Editing a minibinder against a Nonomuraea mobile element protein

The binder covers a patch of strands and loops where the two ends of the target chain lie close together. The target is a mobile element protein from Nonomuraea, possibly a single domain of it, and the binder has 64 residues, with two helices joined by a loop. All structures and outcomes here are computed rather than measured, so any predicted effect on binding may be mistaken.

Target sequence: MGINVELLRHEPPARPLAKGKRQERPVFTVLEQVIDWDGLLPQLLGRVYNSGRTPTIDRIDPHGYVIFDEAQVRSLLVELPQLAKVAHEESEQQMVRELQRLSTACLATPGLQLCFNGD

Starting binder: METEIERQKRRLRRRLQKILRAFQPTVQLNEPPVPDIPPDLPPELRERAEKYLREYEELERESQ

A model of the two together, with the target as the first chain:
């Protein structure tokens, strides 16, 4: 299992926070999830890493959580053709299509975020 | 200092959490305790999740 991709909606606190207090842990609903069973995404990312053409993709951490806001998802969507160029197998091409679909879905609704959940 | 068994337990817990995230009502980004497997999980996901949970529980017994 490699890097799972998640479409998130931030959930506001169930009740208003006390004045001057903040919610210490953000809460999300996972609207969609692509499970990277075969570890394809880290392999694809490695093929473009530090190429100078994919600065947003380069921020994805294969070993942690990375959440992209709207501006980063817009940049990601622009960079995805570079990833498609190095996707040679059908399964790799399908992974890139899922990233394109989730990035587009993320931008279609304000307030959504895209999460890369590594191993 | 993390032992090899503790590393393997942490890896299995994280994989289990990653499979189950879309089937929880809500999630946080930190690593919670080993989650219960929901009864309505799709069969192919359930099979994988149960395998990871069994492996985690075996390592837990070995580490005591």
């Amino acid at each position: 299992m490699g890097i799972n991709v998640e479409l998130l909606r931030h959930e506001p606190p169930a009740r208003p926070l006390a004045k001057g207090k903040r919610q210490e842990r953000p809460v999300f609903t996972v609207l969609e999830q692509v499970i990277d069973w075969d570890g394809l995404l880290p392999q694809l990312l490695g093929r473009v890493y530090n190429s100078g053409r994919t600065p947003t993709i380069d921020r994805i951490d294969p070993h942690g959580y990375v959440i992209f806001d709207e501006a980063q998802v817009r940049s990601l969507l622009v960079e995805l053709p570079q990833l498609a160029k190095v996707a040679h197998e059908e399964s790799e091409q399908q992974m890139v299509r899922e990233l394109q679909r989730l990035s587009t879905a993320c931008l279609a609704t304000p307030g959504l975020q895209l999460c890369f959940n590594g191993d | 200092m993390e032992t090899e068994i503790e590393r393997q337990k942490r890896r299995l817990r994280r994989r289990l959490q990653k499979i189950l995230r879309a089937f929880q009502p809500t999630v946080q980004l930190n690593e919670p305790p080993v989650p219960d497997i929901p009864p309505d999980l799709p069969p192919e996901l359930r099979e994988r999740a149960e395998k990871y949970l069994r492996e985690y529980e075996e390592l837990e017994r070995e580490s005591q």

At the start, binder R14, R15 and K18 in the first helix face the target's C-terminal stretch, N117 to D119. The binder's loop runs past target F28, and its second helix rests on target W37 and M1. Below, residues belong to the binder unless marked as the target's.

The first design combines R14N, I19V, R21S and A22L, and it ranks lower than the start. Originally, R14 hydrogen-bonds to target N117 and G118, I19 sits against target M1 and W37, R21 pairs with target E6, and A22 meets target V30 and Q33. Shortening the arginines may cost their polar contacts, but the variant cannot be placed reliably, and no edit can be singled out.

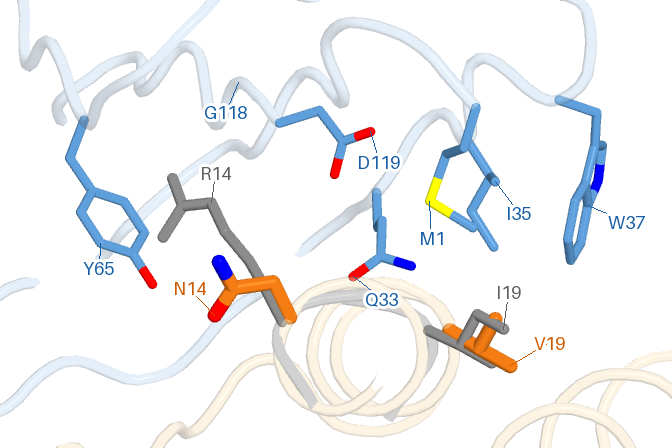
R14N and I19V overlaid on the earlier pose near target M1, W37 and D119, with old side chains gray, new ones orange and target residues blue. In every panel, a dashed line is a polar contact in that particular model; a bond that most other predictions lack is treated as absent in the text.

With E31D alone, the design ranks higher and becomes the incumbent, the best so far and the base for further edits. Neither acid at this loop position keeps contact with the target. Elsewhere, R11 reaches target D119 and R14 reaches target G64, while A22 leaves target V30 and T26 leaves target V27. Any benefit is presumably indirect.

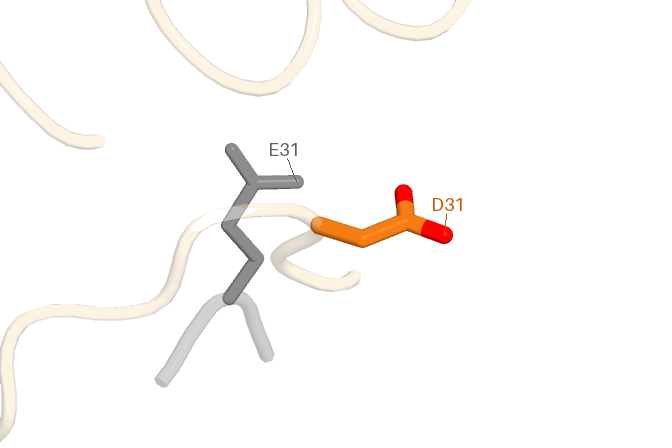
E31D, with the old binder overlaid on the new pose and no target residue close enough to draw.

E62Q leaves the ranking about level and is not kept. This second-helix position has no lasting target contact before or after, which fits the indifference to its charge.

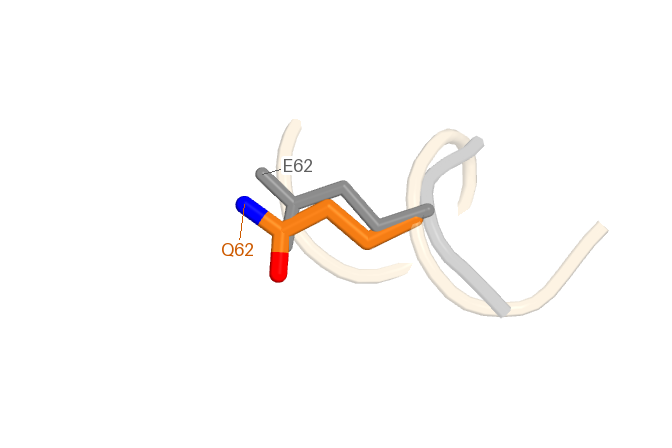
E62Q, with no target residue close enough to draw.

Together, R15K, P25R, R48V and R61K are strongly disfavored by the calculation. In the incumbent, R15 forms a salt bridge with target D119 and R48 lies against target W37, while P25 only grazes the target and R61 stays clear. Lost reach at positions 15 and 48 could matter, but there is no dependable pose to check.

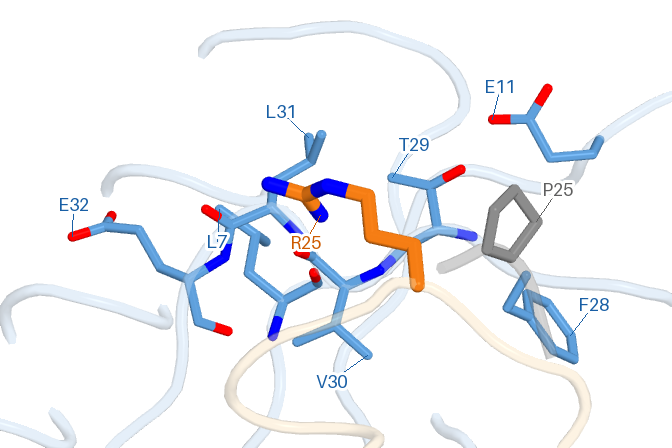
P25R overlaid on the earlier pose near target E11, T29 and V30.

The design carrying Q24D and N30Y is superior by the score, and both loop edits are kept. N30 touches target Y65, whereas Y30 also lies against target R25 and P26 and hydrogen-bonds to the latter's backbone. D24 has no steady partner, but its neighbor P25 gains a backbone-to-backbone hydrogen bond with target V30. Either the larger ring or a resettled loop could be responsible.

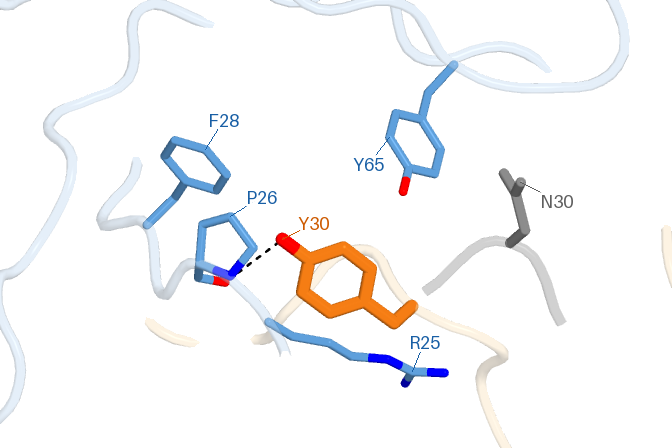
N30Y near target R25, P26 and Y65, with the old binder overlaid on the new pose.

T26N, L29F, Y30D and E55W give a design that ranks far lower. Positions 26 and 55 make little or no contact in the incumbent, but L29 nestles among target Y65, I67, C115 and N117. Phenylalanine may fit poorly there, and aspartate lacks the ring of Y30, though without a trustworthy pose both explanations are guesses.

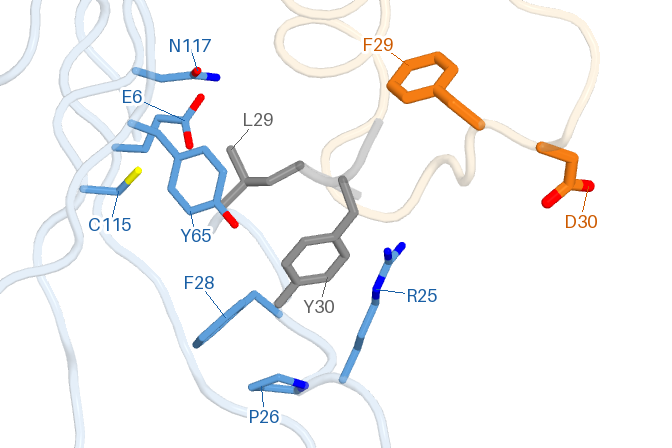
L29F and Y30D overlaid on the earlier pose near target P26, Y65 and C115.

Tried by itself, P25R is inferior by the score. Arginine preserves the backbone bond and packing with target V30 and adds a hydrogen bond to the backbone of target L31. However, Q28 loses its bond to target F28, and L29 leaves target C115 and N117. Proline's rigidity may help hold the rest of the loop in place.

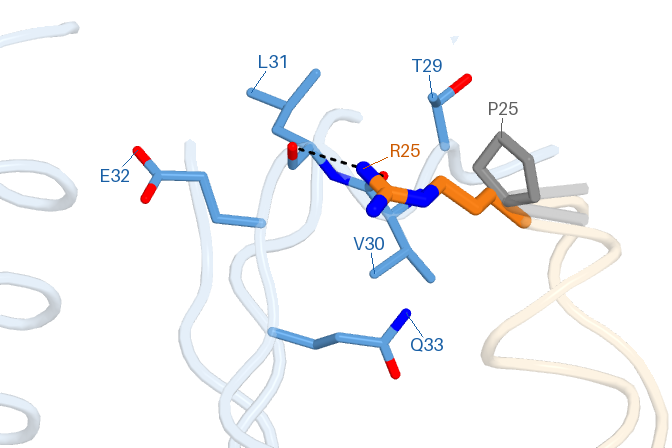
P25R beside target V30, L31 and E32.

The pair R14K and L29V ranks far below the incumbent. R14 lies against target G64 and D119 and hydrogen-bonds to target N117 and G118, but lysine retains only the bond to target G118. Valine keeps only target Y65 from leucine's set of partners, and K18 loses its salt bridge to target D119. Both smaller side chains give something up, so either could explain the drop.

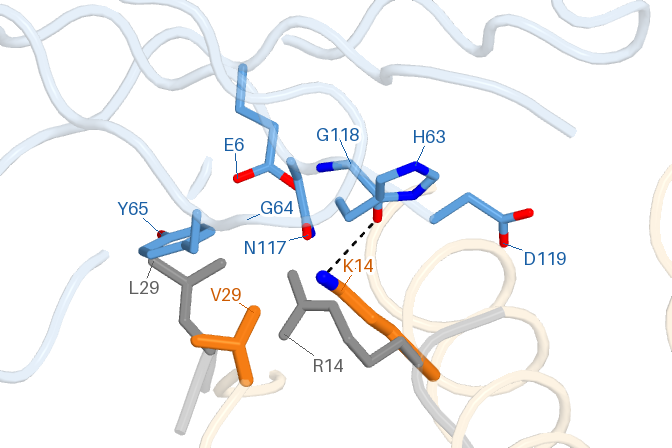
R14K and L29V near target G64, Y65, N117 and G118.

A design with Q17N, Y30N, P32E and P33T ranks far higher and takes over as the incumbent. The contacts do not explain this. None of the new residues steadily touches the target, the tyrosine's contacts disappear, and L29 leaves target C115 and N117. Replacing two prolines might relax the loop, but no design isolates that change. Position 30 is now back to its original asparagine.

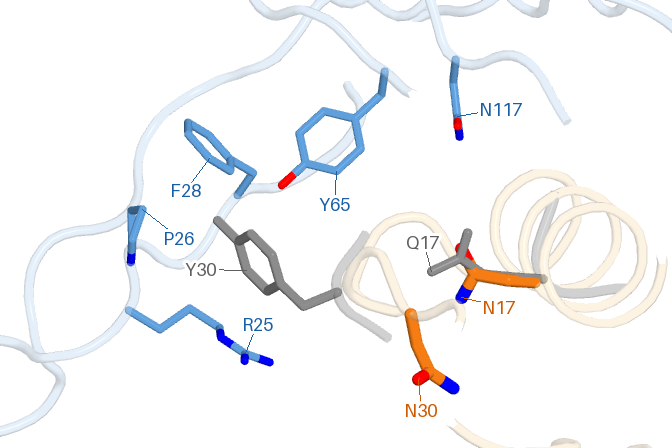
Y30N and Q17N with target R25, P26, Y65 and N117.

R11K, K18R, A22G and L29M are heavily disfavored as a group. In the incumbent, R11 and K18 form salt bridges with target D119, and K18 also links the backbones of target G2 and N117. A22 touches target I35, and L29 touches target Y65. The variant has no reliable placement, but arginine may be too bulky for the lysine's site, and glycine tends to destabilize helices.

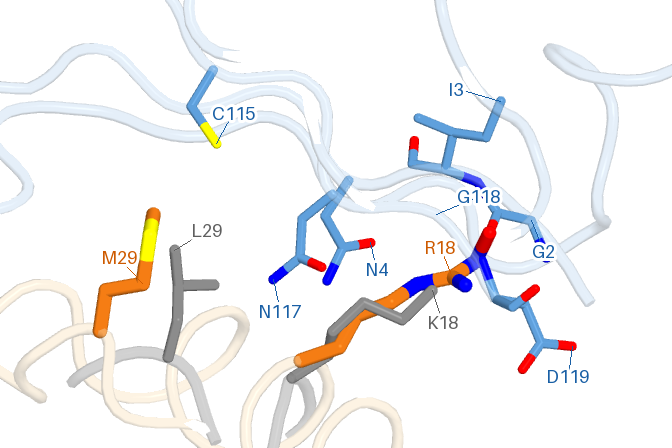
K18R and L29M near target G2, N4, N117 and D119.

With K18S, A22Q, L45F and Y52I, the design is far inferior by the score. The binder shifts, so that S18 bonds near target G64, while Q22 takes up the backbone bonds to target G2 and N117 that K18 makes in the incumbent. F45 loses leucine's contact with target W37, and I52 has no steady partner. Removing the long lysine may let the helix slide, although the other edits could contribute.

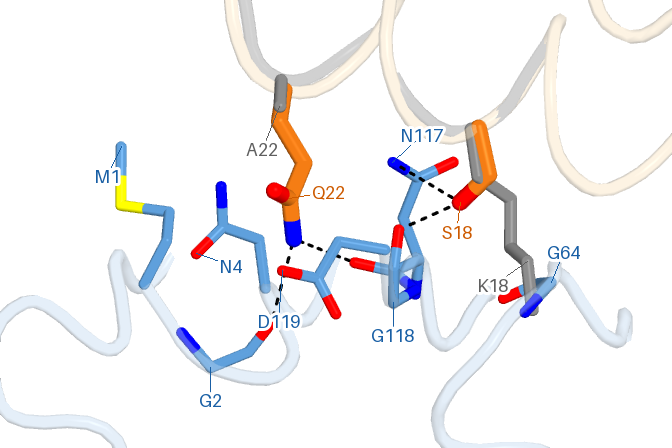
K18S and A22Q near target G2, G64 and N117, with the old binder overlaid on the new pose.

Combining R15Q with Q28Y sends the design much lower in the ranking. Glutamine still hydrogen-bonds to target D119 but cannot form a salt bridge. In the loop, Q28 rests on target V27 and bonds to the backbone of target F28, whereas tyrosine merely brushes target R25. P25 also loses its bond to target V30, so the cost may arise in both helix and loop.

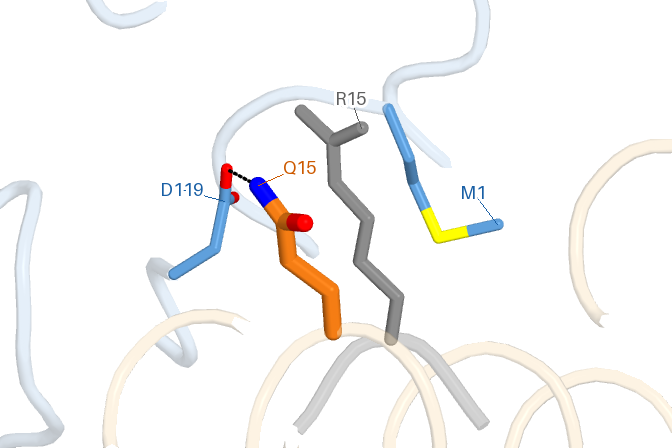
R15Q beside target M1 and D119.

The calculation strongly disfavors R14H with P25F. Histidine keeps the hydrogen bonds to target N117 and G118 but loses arginine's contacts with target G64 and D119, and R11 loses its salt bridge. F25 spreads over target V30 through Q33, yet that wider contact apparently cannot make up for losing the arginine, the proline or both.

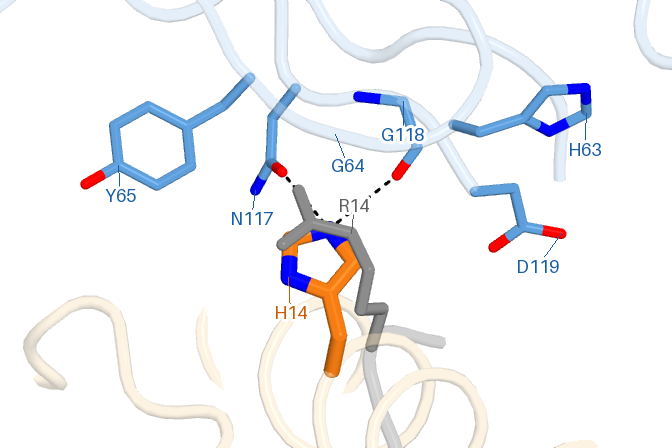
R14H near target G64, N117, G118 and D119.

On its own, R14L ranks far lower. Leucine fits against target G64, Y65 and D119, but its side chain cannot replace arginine's hydrogen bonds to target G64, N117 and G118. The R11 salt bridge and the P25 backbone bond go too. This isolated edit suggests that the site needs hydrogen-bond donors, and perhaps positive charge, as well as bulk.

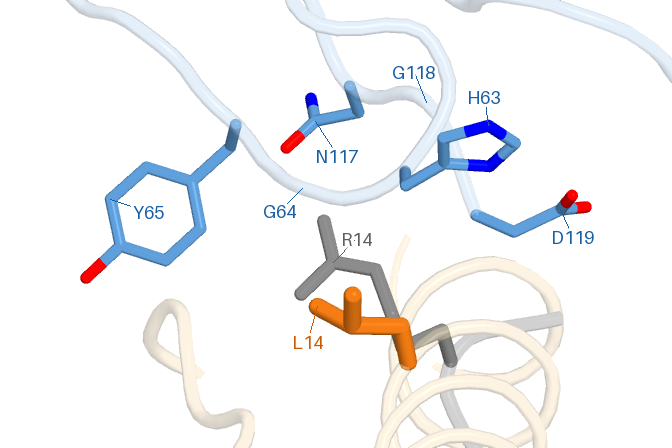
R14L among target G64, Y65 and D119.

K9L, A22S, V27G and Q28R yield a design that is greatly inferior by the score. Position 9 stays off the interface, S22 loses alanine's contact with target I35, and R28 loses glutamine's hold on target V27 and F28. G27 only skims the target, and P25 parts from target V30. A more flexible loop is one plausible cause.

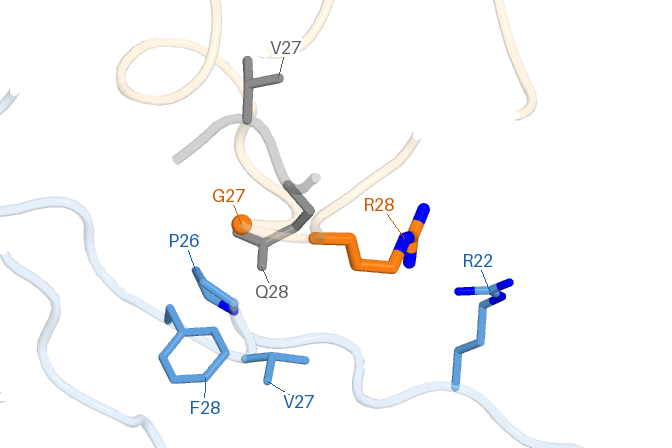
Q28R and V27G near target P26, V27 and F28.

R14M paired with R48Y is sharply disfavored by the calculation. Methionine cannot donate the hydrogen bonds that R14 makes, and tyrosine replaces an arginine lying against target W37. No convincing pose emerges, but the result agrees with the other replacements of R14, while the effect of R48Y remains unresolved.

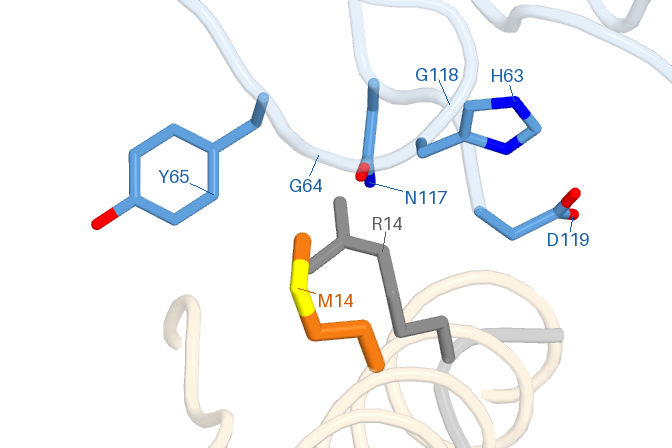
R14M near target G64, N117 and G118.

The best design overall carries Q17N, Q24D, E31D, P32E and P33T. It ranks far higher than the start, and its interface is predicted with confidence.

Final binder: METEIERQKRRLRRRLNKILRAFDPTVQLNDETVPDIPPDLPPELRERAEKYLREYEELERESQ

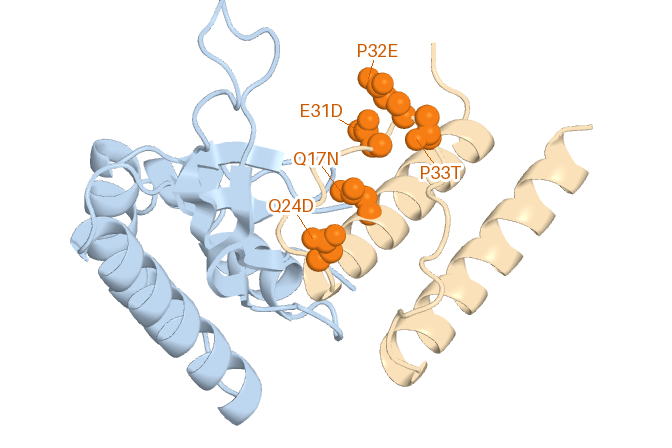
The final complex, with the target pale blue, the binder pale orange and side chains that differ from the start as orange spheres.

For this target, the predictions favor a positively charged helix face around the target's acidic C-terminus. R11 and R15 pair with target D119, R14 donates hydrogen bonds to target G64, N117 and G118, and K18 bridges the two ends of the target chain. Arginine at 14 has the clearest support, while the evidence for the others comes from contacts and combined edits. Farther along, R21 pairs with target E6, and the small A22 fits against target I35.

In the loop, the predictions favor proline at 25 against target V30, glutamine at 28 bonding to the backbone of target F28, and leucine at 29 on target Y65. From the second helix, L45 and the long side chain of R48 cover target W37. The changes to avoid appear to be shortening or neutralizing the basic residues and replacing P25 just to add contacts. The retained edits all lie at positions without steady target contact, mostly in the loop, so the predictions favor preserving the contact residues and varying those around them.